# Nanobody variants against a STAS domain-containing protein

Target, a STAS domain-containing protein from Actinomycetes: MTIAITTFDCGGARIRAHCRHLATVVSIWGEIDSDNVERVGEYLRRFILGNSPVVLDMSGVTEFTLAGVPLLSMFDDGCNAAGVEWTLVPSEAVSAMVGDVFPANHSVHEALRDLADAIDNRRQLVLPLIKKSA

Starting nanobody, numbered sequentially along the chain: QVQLVESGGGLVQAGGSLRLSCAASGFTGRVWRMEWYRQAPGKEREGVARINIRGHGTRYADSVKGRFTISRDNAKNTVYLQMNSLKPEDTAVYYCNVLAIISEYSAAGYWGQGTQVTVSA

Predicted complex (target, then binder):
């Protein structure tokens, strides 16, 4: 069975979401600036619904202006309010602008590994408690 | 009207200490990041220290690590730079830079007028 993958065009940027076992990987390529930031932001809100952790893969973003800061702030605020875990995979352009403000990984592979480890750790904490109460 | 007021500069002997302050007022948005930059005569402006409003993220230029400490008082919208073990090479005009989120999809950067720090041998 082939999963259909839809690419969303936001002017200077393209966005693709891929649902994985542990997380939704949202990949963005191109430019984020004042011309397209609202379209990008409105699309990203879809992933703040509280169903799965999000890996926001911005490794393909070649230009990221000051306008992108409120975008990431909005996404972080929304995820925190909804209890959705997320992590950033930044490009050099994104890192230069936001630095170390958000939890970040060097790659999507690292991000997924860290999520898997976090899930296993929570299971170890919960499983012993469940067994004792039984 | 947004205003950034630096203070605390002056003349100090090598090995001494100074504490710079940058007070921000007139903001209607959220301060995202506050930074200290410096510019020595004939040189390009360089970043010295950065603090992000969300938590404890600080970053320092290699040349000042272990000697300078940036901190913030969010209630007063003020950032501080504690400068210890000062060297003549630290002589520069020190500028405060604030990045603020103005609206859902808009941000702006603001600069102070600068404060002179002079370190004598």
């Amino acid at each position: 069975m082939t999963i259909a993958i839809t690419t969303f065009d936001c002017g200077g940027a393209r966005i693709r979401a891929h649902c994985r076992h542990l997380a939704t990987v949202v990949s963005i390529w191109g430019e984020i600036d004042s011309d397209n930031v609202e379209r990008v932001g409105e699309y990203l809100r879809r992933f703040i619904l509280g169903n799965s952790p999000v890996v926001l893969d911005m490794s393909g973003v070649t230009e990221f202006t000051l306008a992108g800061v409120p975008l990431l702030s909005m996404f972080d605020d929304g995820c925190n309010a909804a209890g959705v875990e997320w992590t950033l995979v930044p490009s050099e352009a994104v890192s230069a602008m936001v630095g170390d403000v958000f939890p970040a990984n060097h790659s999507v592979h690292e991000a997924l590994r860290d999520l898997a480890d976090a899930i296993d750790n929570r299971r170890q904490l919960v499983l012993p408690l469940i067994k004792k109460s039984a | 009207q947004v205003q950034l007021v630096e203070s605390g500069g002056g003349l100090v002997q090598a090995g001494g200490s100074l504490r710079l302050s940058c007070a921000a007022s007139g903001f209607t948005g959220r301060v995202w990041r506050m930074e200290w930059y410096r510019q020595a005569p004939g040189k390009e402006r360089e970043g010295v220290a950065r603090i992000n409003i969300r938590g404890h993220g600080t970053r320092y230029a290699d040349s000042v690590k272990g000697r300078f400490t940036i901190s913030r008082d969010n209630a007063k919208n003020t950032v501080y730079l504690q400068m210890n073990s000062l060297k003549p090479e630290d002589t520069a005009v020190y500028y405060c830079n604030v990045l603020a989120i103005i609206s859902e999809y808009s941000a702006a950067g603001y600069w102070g007028q600068g404060t002179q720090v002079t370190v004598s041998a």

Every structure and binding effect described here was predicted by computation rather than measured.

## CDR3 and the target's helices

The first variant, I101Y+S106M, came out far behind the starting design in the prediction. In the binder's CDR3, I101 had rested against target V69 and P70, while S106 only grazed P70. The variant could not be placed reliably, so its contacts were unknown. Tyrosine may have been too bulky for the isoleucine's site, but its effect could not be separated from that of the methionine.

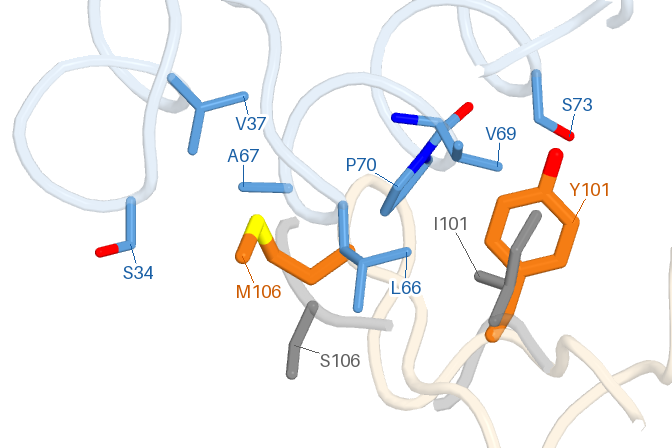
I101Y+S106M laid onto the earlier design's pose, with old side chains in gray, new ones in orange and target residues, including V69 and P70, in blue. In every panel, a dashed line is a polar contact in that particular model; the description keeps to bonds found in a majority of the models.

L99F+I101M was inferior by the score, and the starting sequence remained the working design. Binder L99 had leaned on target L66, next to the contact of I101 with target V69 and P70. No dependable pose emerged for the variant. Both replacements were hydrophobic, which suggested that shape mattered on this patch as well as nonpolar character.

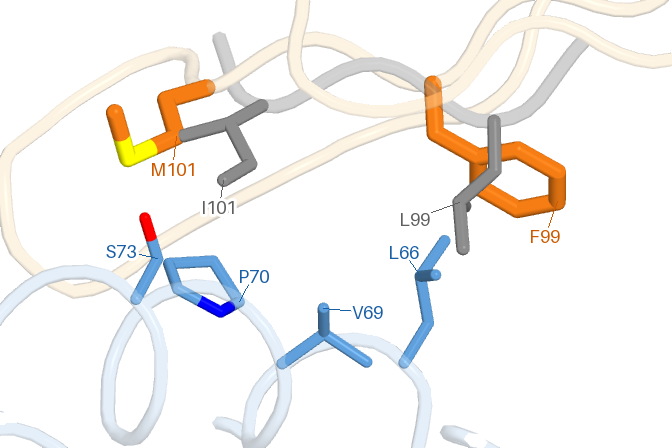
L99F+I101M beside target L66, V69, P70 and S73.

Y105W+S106T came out ahead in the prediction and became the working design. Binder Y105 had lain against target V37, E38 and G41, with hydrogen bonds to E42 and R45. W105 gave up those bonds in this model but kept the packing and extended it to target E42, P70, L71 and M74. Binder T106, like the serine, only brushed P70. The broader indole ring probably covered more nonpolar surface, although the two substitutions were not tested separately.

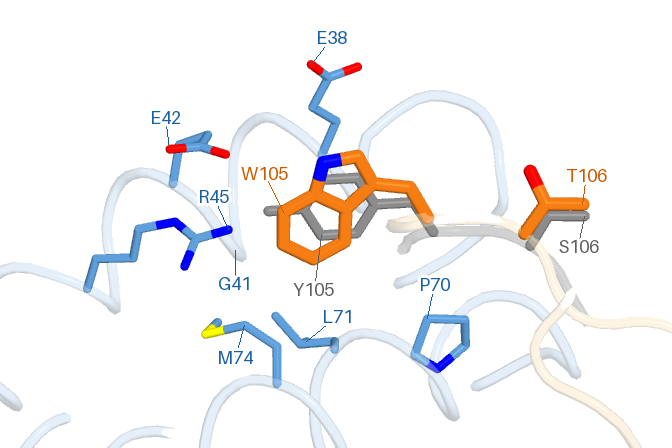
Y105W+S106T with target E38, G41, E42, R45, P70, L71 and M74.

## CDR2 near target V101, and the CDR3 contacts

By the score, N52S+I53W was superior, and both substitutions were carried forward. Binder N52 had packed against target V101, which the smaller serine hardly reached. Neither isoleucine nor tryptophan at binder position 53 kept a lasting contact with the target. The contacts did not explain the gain.

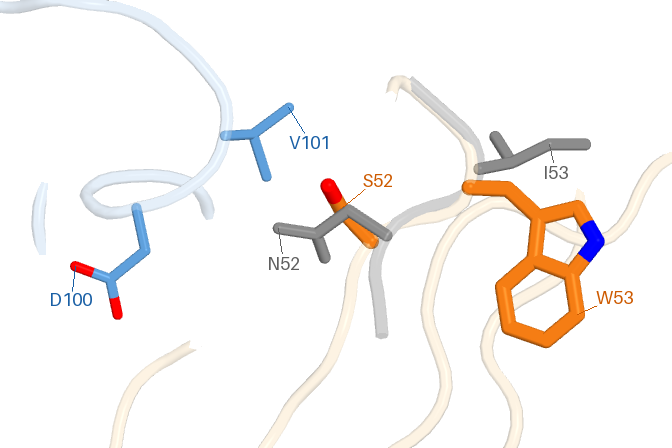
N52S+I53W near target D100 and V101.

With S52D+W105I, the design fell far behind in the prediction and had no trustworthy pose. Binder S52 had only skimmed target V101, whereas W105 had stretched from target V37 across to M74. Isoleucine probably could not span that surface, and aspartate may have brought an unfavorable charge near target D100. Either could have accounted for the loss.

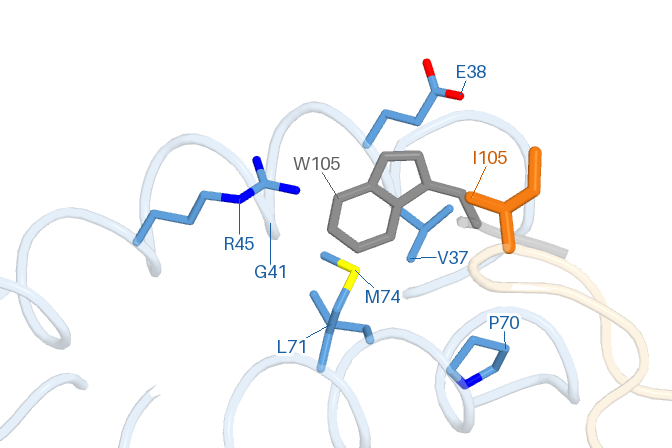
W105I among target V37, E38, G41, P70, L71 and M74.

I101A+A108S proved far inferior by the score. In the working design, binder I101 sat against target V69, and A108 made glancing contact with target L66. The variant's position on the target was uncertain. Trimming isoleucine to a methyl group plausibly removed useful hydrophobic packing, though a polar serine beside L66 may also have carried a cost.

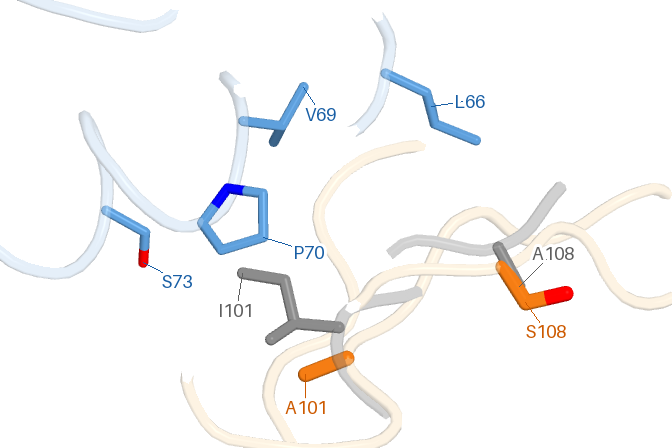
I101A+A108S with target L66, V69, P70 and S73.

The prediction put I101F+W105H far behind the working design. The pair altered both the binder's contact with target V69 and its broad tryptophan contact, and no reliable model of the complex resulted. Histidine is aromatic but smaller and more polar than tryptophan, so it was probably a poorer partner for target P70, L71 and M74. Phenylalanine may also have crowded the space that binder I101 had filled.

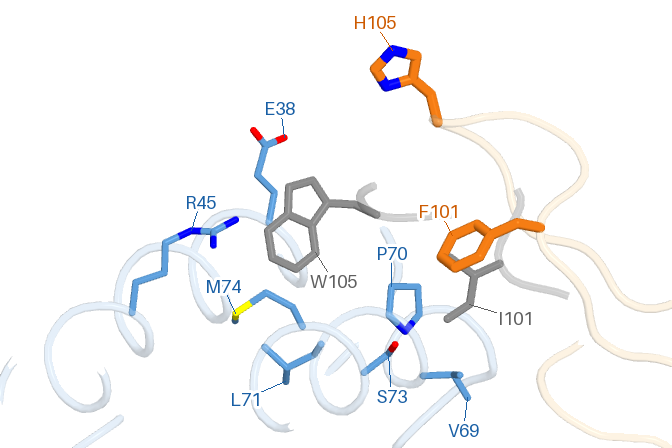
I101F+W105H laid onto the earlier design's pose, near target E38, R45, V69, P70 and M74.

## The target's aspartates and the L66 and P70 patch

R54P+I101A was far inferior to the working design by the score. Binder R54 had formed salt bridges with target D76 and D77, and I101 had covered target V69. The variant could not be positioned with confidence. Proline has no charge and restricts the backbone, so the pair probably weakened a charged anchor in CDR2 along with a nonpolar one in CDR3.

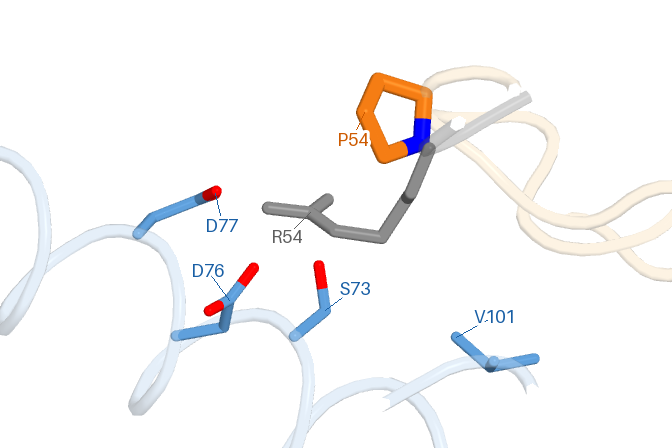
R54P beside target S73, D76, D77 and V101.

R50S+A107N came out far behind in the prediction. Binder R50 had lain against target D100 and formed a salt bridge with it, while A107 nestled against target L66 and P70. There was no credible pose from which to read new contacts. Serine could not have kept the salt bridge, and the larger, polar asparagine may have fitted badly where a methyl group had met nonpolar surface.

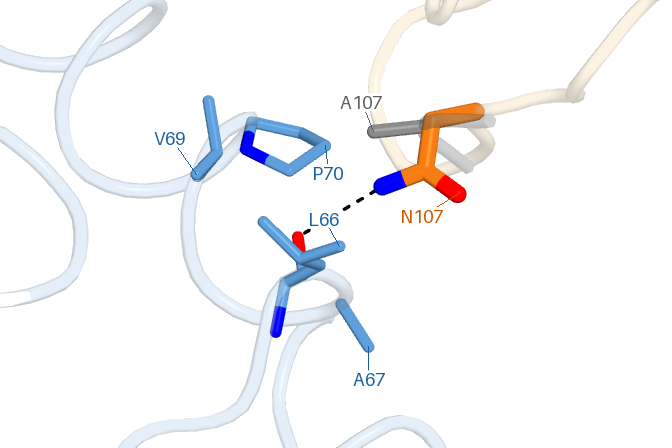
A107N with target L66, A67, V69 and P70.

By the score, R50P+R54H was inferior to the working design. Binder P50 made no sustained contact where the arginine had paired with target D100. H54 lost the salt bridges to target D76 and D77 and only grazed P103. Giving up charge pairing at both sites was a likely cause, although proline could also have strained the binder's strand leading into the loop.

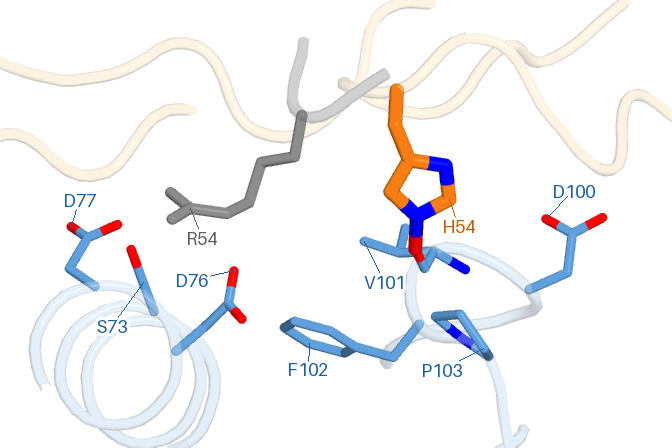
R54H near target D76, D77, D100, V101 and P103.

W105S+A107D landed far behind in the prediction, without a reliable pose. Serine could offer little of the surface that binder W105 had spread over the target's helices. Aspartate introduced a charge where binder A107 had met target L66 and P70, and burying a carboxylate without a partner is generally costly. Both substitutions could have contributed.

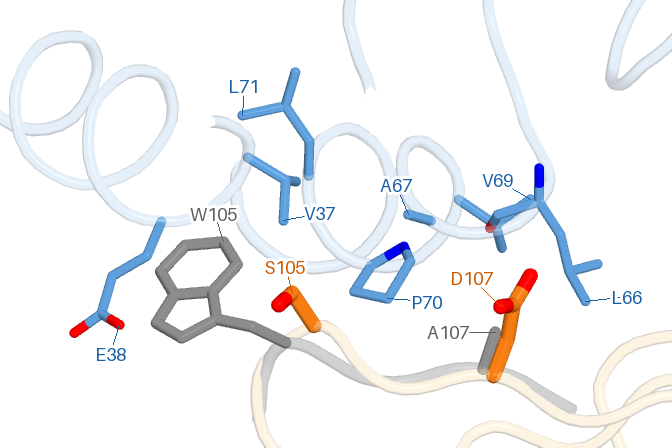
W105S+A107D laid onto the earlier design's pose, with target V37, E38, L66, P70 and L71.

The variant S52Q+R54S was inferior by the score. Binder Q52 packed against target V101, which the serine had scarcely touched, but S54 held no regular contact in place of the salt bridges to target D76 and D77. The added packing apparently did not make up for those bridges, in line with the other variants that replaced R54.

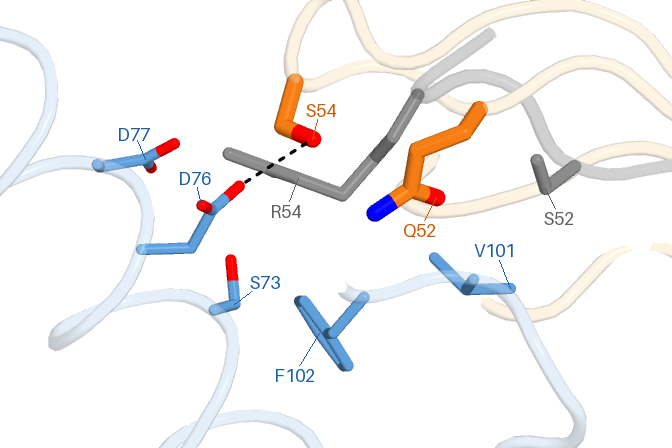
S52Q+R54S beside target S73, D76, D77, V101 and F102.

## Charged positions in CDR3 and CDR1

E104K+W105Y came out behind in the prediction. Binder E104 had formed a salt bridge with target R45 while lying close to the like-charged E42. Lysine reversed the arrangement, pairing with E42 and sitting near R45, so a repulsion remained. Binder Y105 touched target V37, E38 and G41 and hydrogen-bonded to E42, but lacked the tryptophan's reach to P70, L71 and M74. That smaller footprint plausibly explained the decline, even though binder R54 gained packing against target D76.

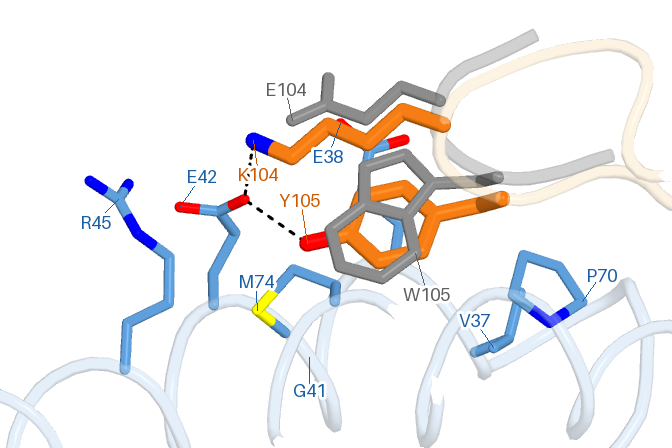
E104K+W105Y with target V37, E38, G41, E42, R45, P70 and M74.

R30E+A108G was superior by the score and became the working design. In CDR1, binder R30 had formed a salt bridge with target D77, whereas E30 had no persistent partner. Binder G108 only brushed target L66, as the alanine had, and R54 gained packing against target S73. These shifts did not clearly explain the improvement, but they suggested that the bridge from position 30 was dispensable.

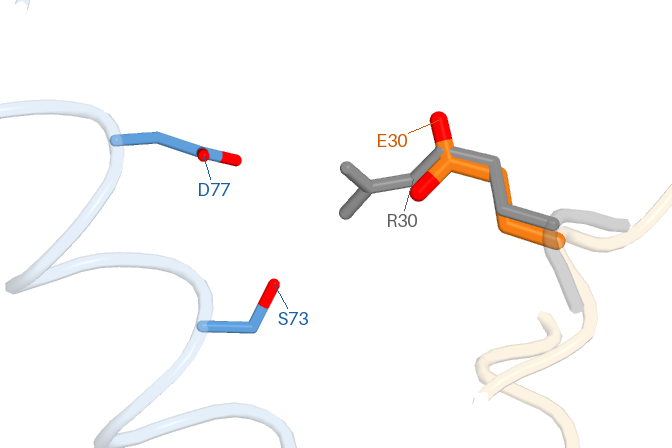
R30E near target S73 and D77.

## CDR2 and the target segment from A96 to V101

In the prediction, R50N+S52F came out ahead, and the pair was kept. In the preceding model, binder R50 had a salt bridge to target D100 and a hydrogen bond to the A96 backbone, and S52 also hydrogen-bonded to D100. N50 made no lasting contact, but F52 settled against target M97, V98, G99 and V101.

Nearby, binder W32 gained a hydrogen bond to the target's M97 backbone, and binder R33 and R59 gained bonds to its A96 backbone. Binder W32 and R54 stopped packing against target S73. Aromatic packing and backbone bonds appeared to outweigh the lost D100 interactions. The shorter asparagine may have made room for the ring, so neither substitution could be credited alone.

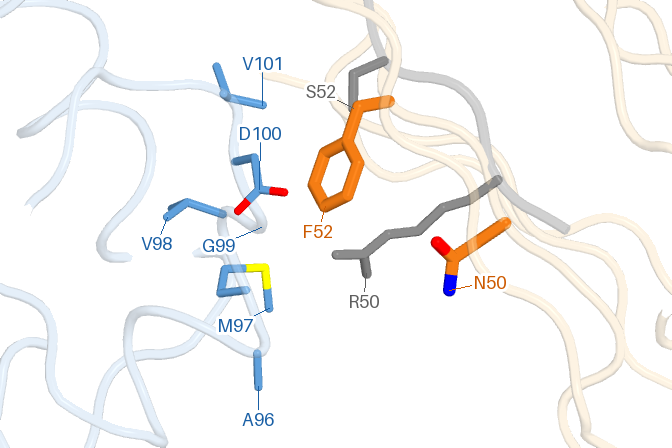
R50N+S52F along target A96, M97, V98, G99, D100 and V101.

## CDR3 beside target E42 and R45

W105R+T106K was far inferior by the score and was not kept. Binder W105 had covered target V37, E38, G41, E42, P70 and M74, with a hydrogen bond to E42 in this model. R105 lost those contacts and lay near the like-charged target R45, while K106 only skimmed P70, as the threonine had.

Elsewhere, binder R33 lost its bond to the target's M97 backbone, and R54 lost a hydrogen bond to target S73 and its salt bridge to D77. A new backbone hydrogen bond from binder H56 to target D100, and packing of I101 against target P70, did not compensate. Despite its glutamates, this site seemed to favor a broad ring over added positive charge.

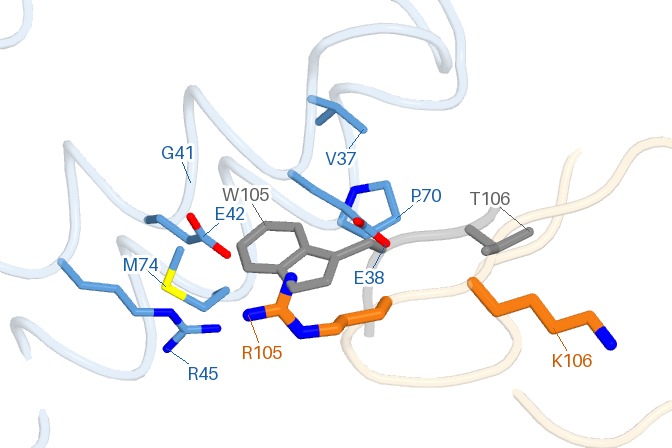
W105R+T106K among target V37, E38, G41, E42, R45, P70 and M74.

## The whole interface

The best design carried R30E+R50N+N52F+I53W+Y105W+S106T+A108G and came out far ahead of the start in the prediction, with a confidently modelled interface.

Its sequence: QVQLVESGGGLVQAGGSLRLSCAASGFTGEVWRMEWYRQAPGKEREGVANIFWRGHGTRYADSVKGRFTISRDNAKNTVYLQMNSLKPEDTAVYYCNVLAIISEWTAGGYWGQGTQVTVSA

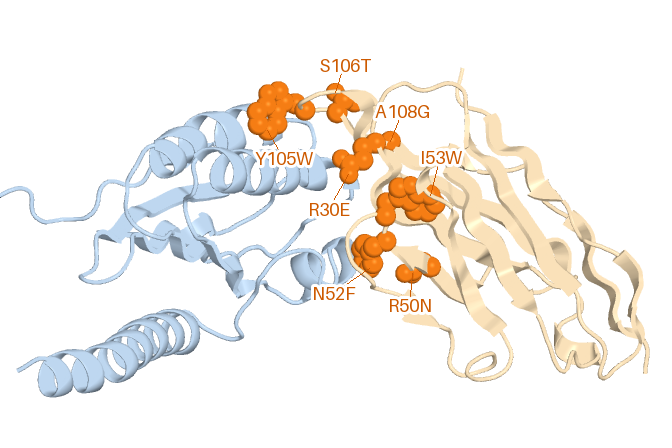
The whole final complex, with the target in pale blue, the binder in pale orange and side chains that differ from the start as orange spheres.

The predictions favored a binder with large aromatic side chains on separate target surfaces: W105 across the helical patch that includes V37, P70 and M74, and F52 with W32 around target V98 and V101. Between them, they favored aliphatic residues, with binder L99 on target L66, I101 on V69, and a small A107 against L66 and P70. Binder arginines supplied much of the polar contact, R54 pairing with target D76 and D77, and R33 and R59 bonding to the target backbone from S95 to M97. Salt bridges from binder positions 30 and 50 could be given up.

Because substitutions always came in pairs, the lessons for single positions remained inferences. Within that limit, the predictions disfavored a smaller or charged residue at binder position 105, any tested departure from isoleucine at 101, a polar or acidic side chain at 107, and removal of the arginine at 54.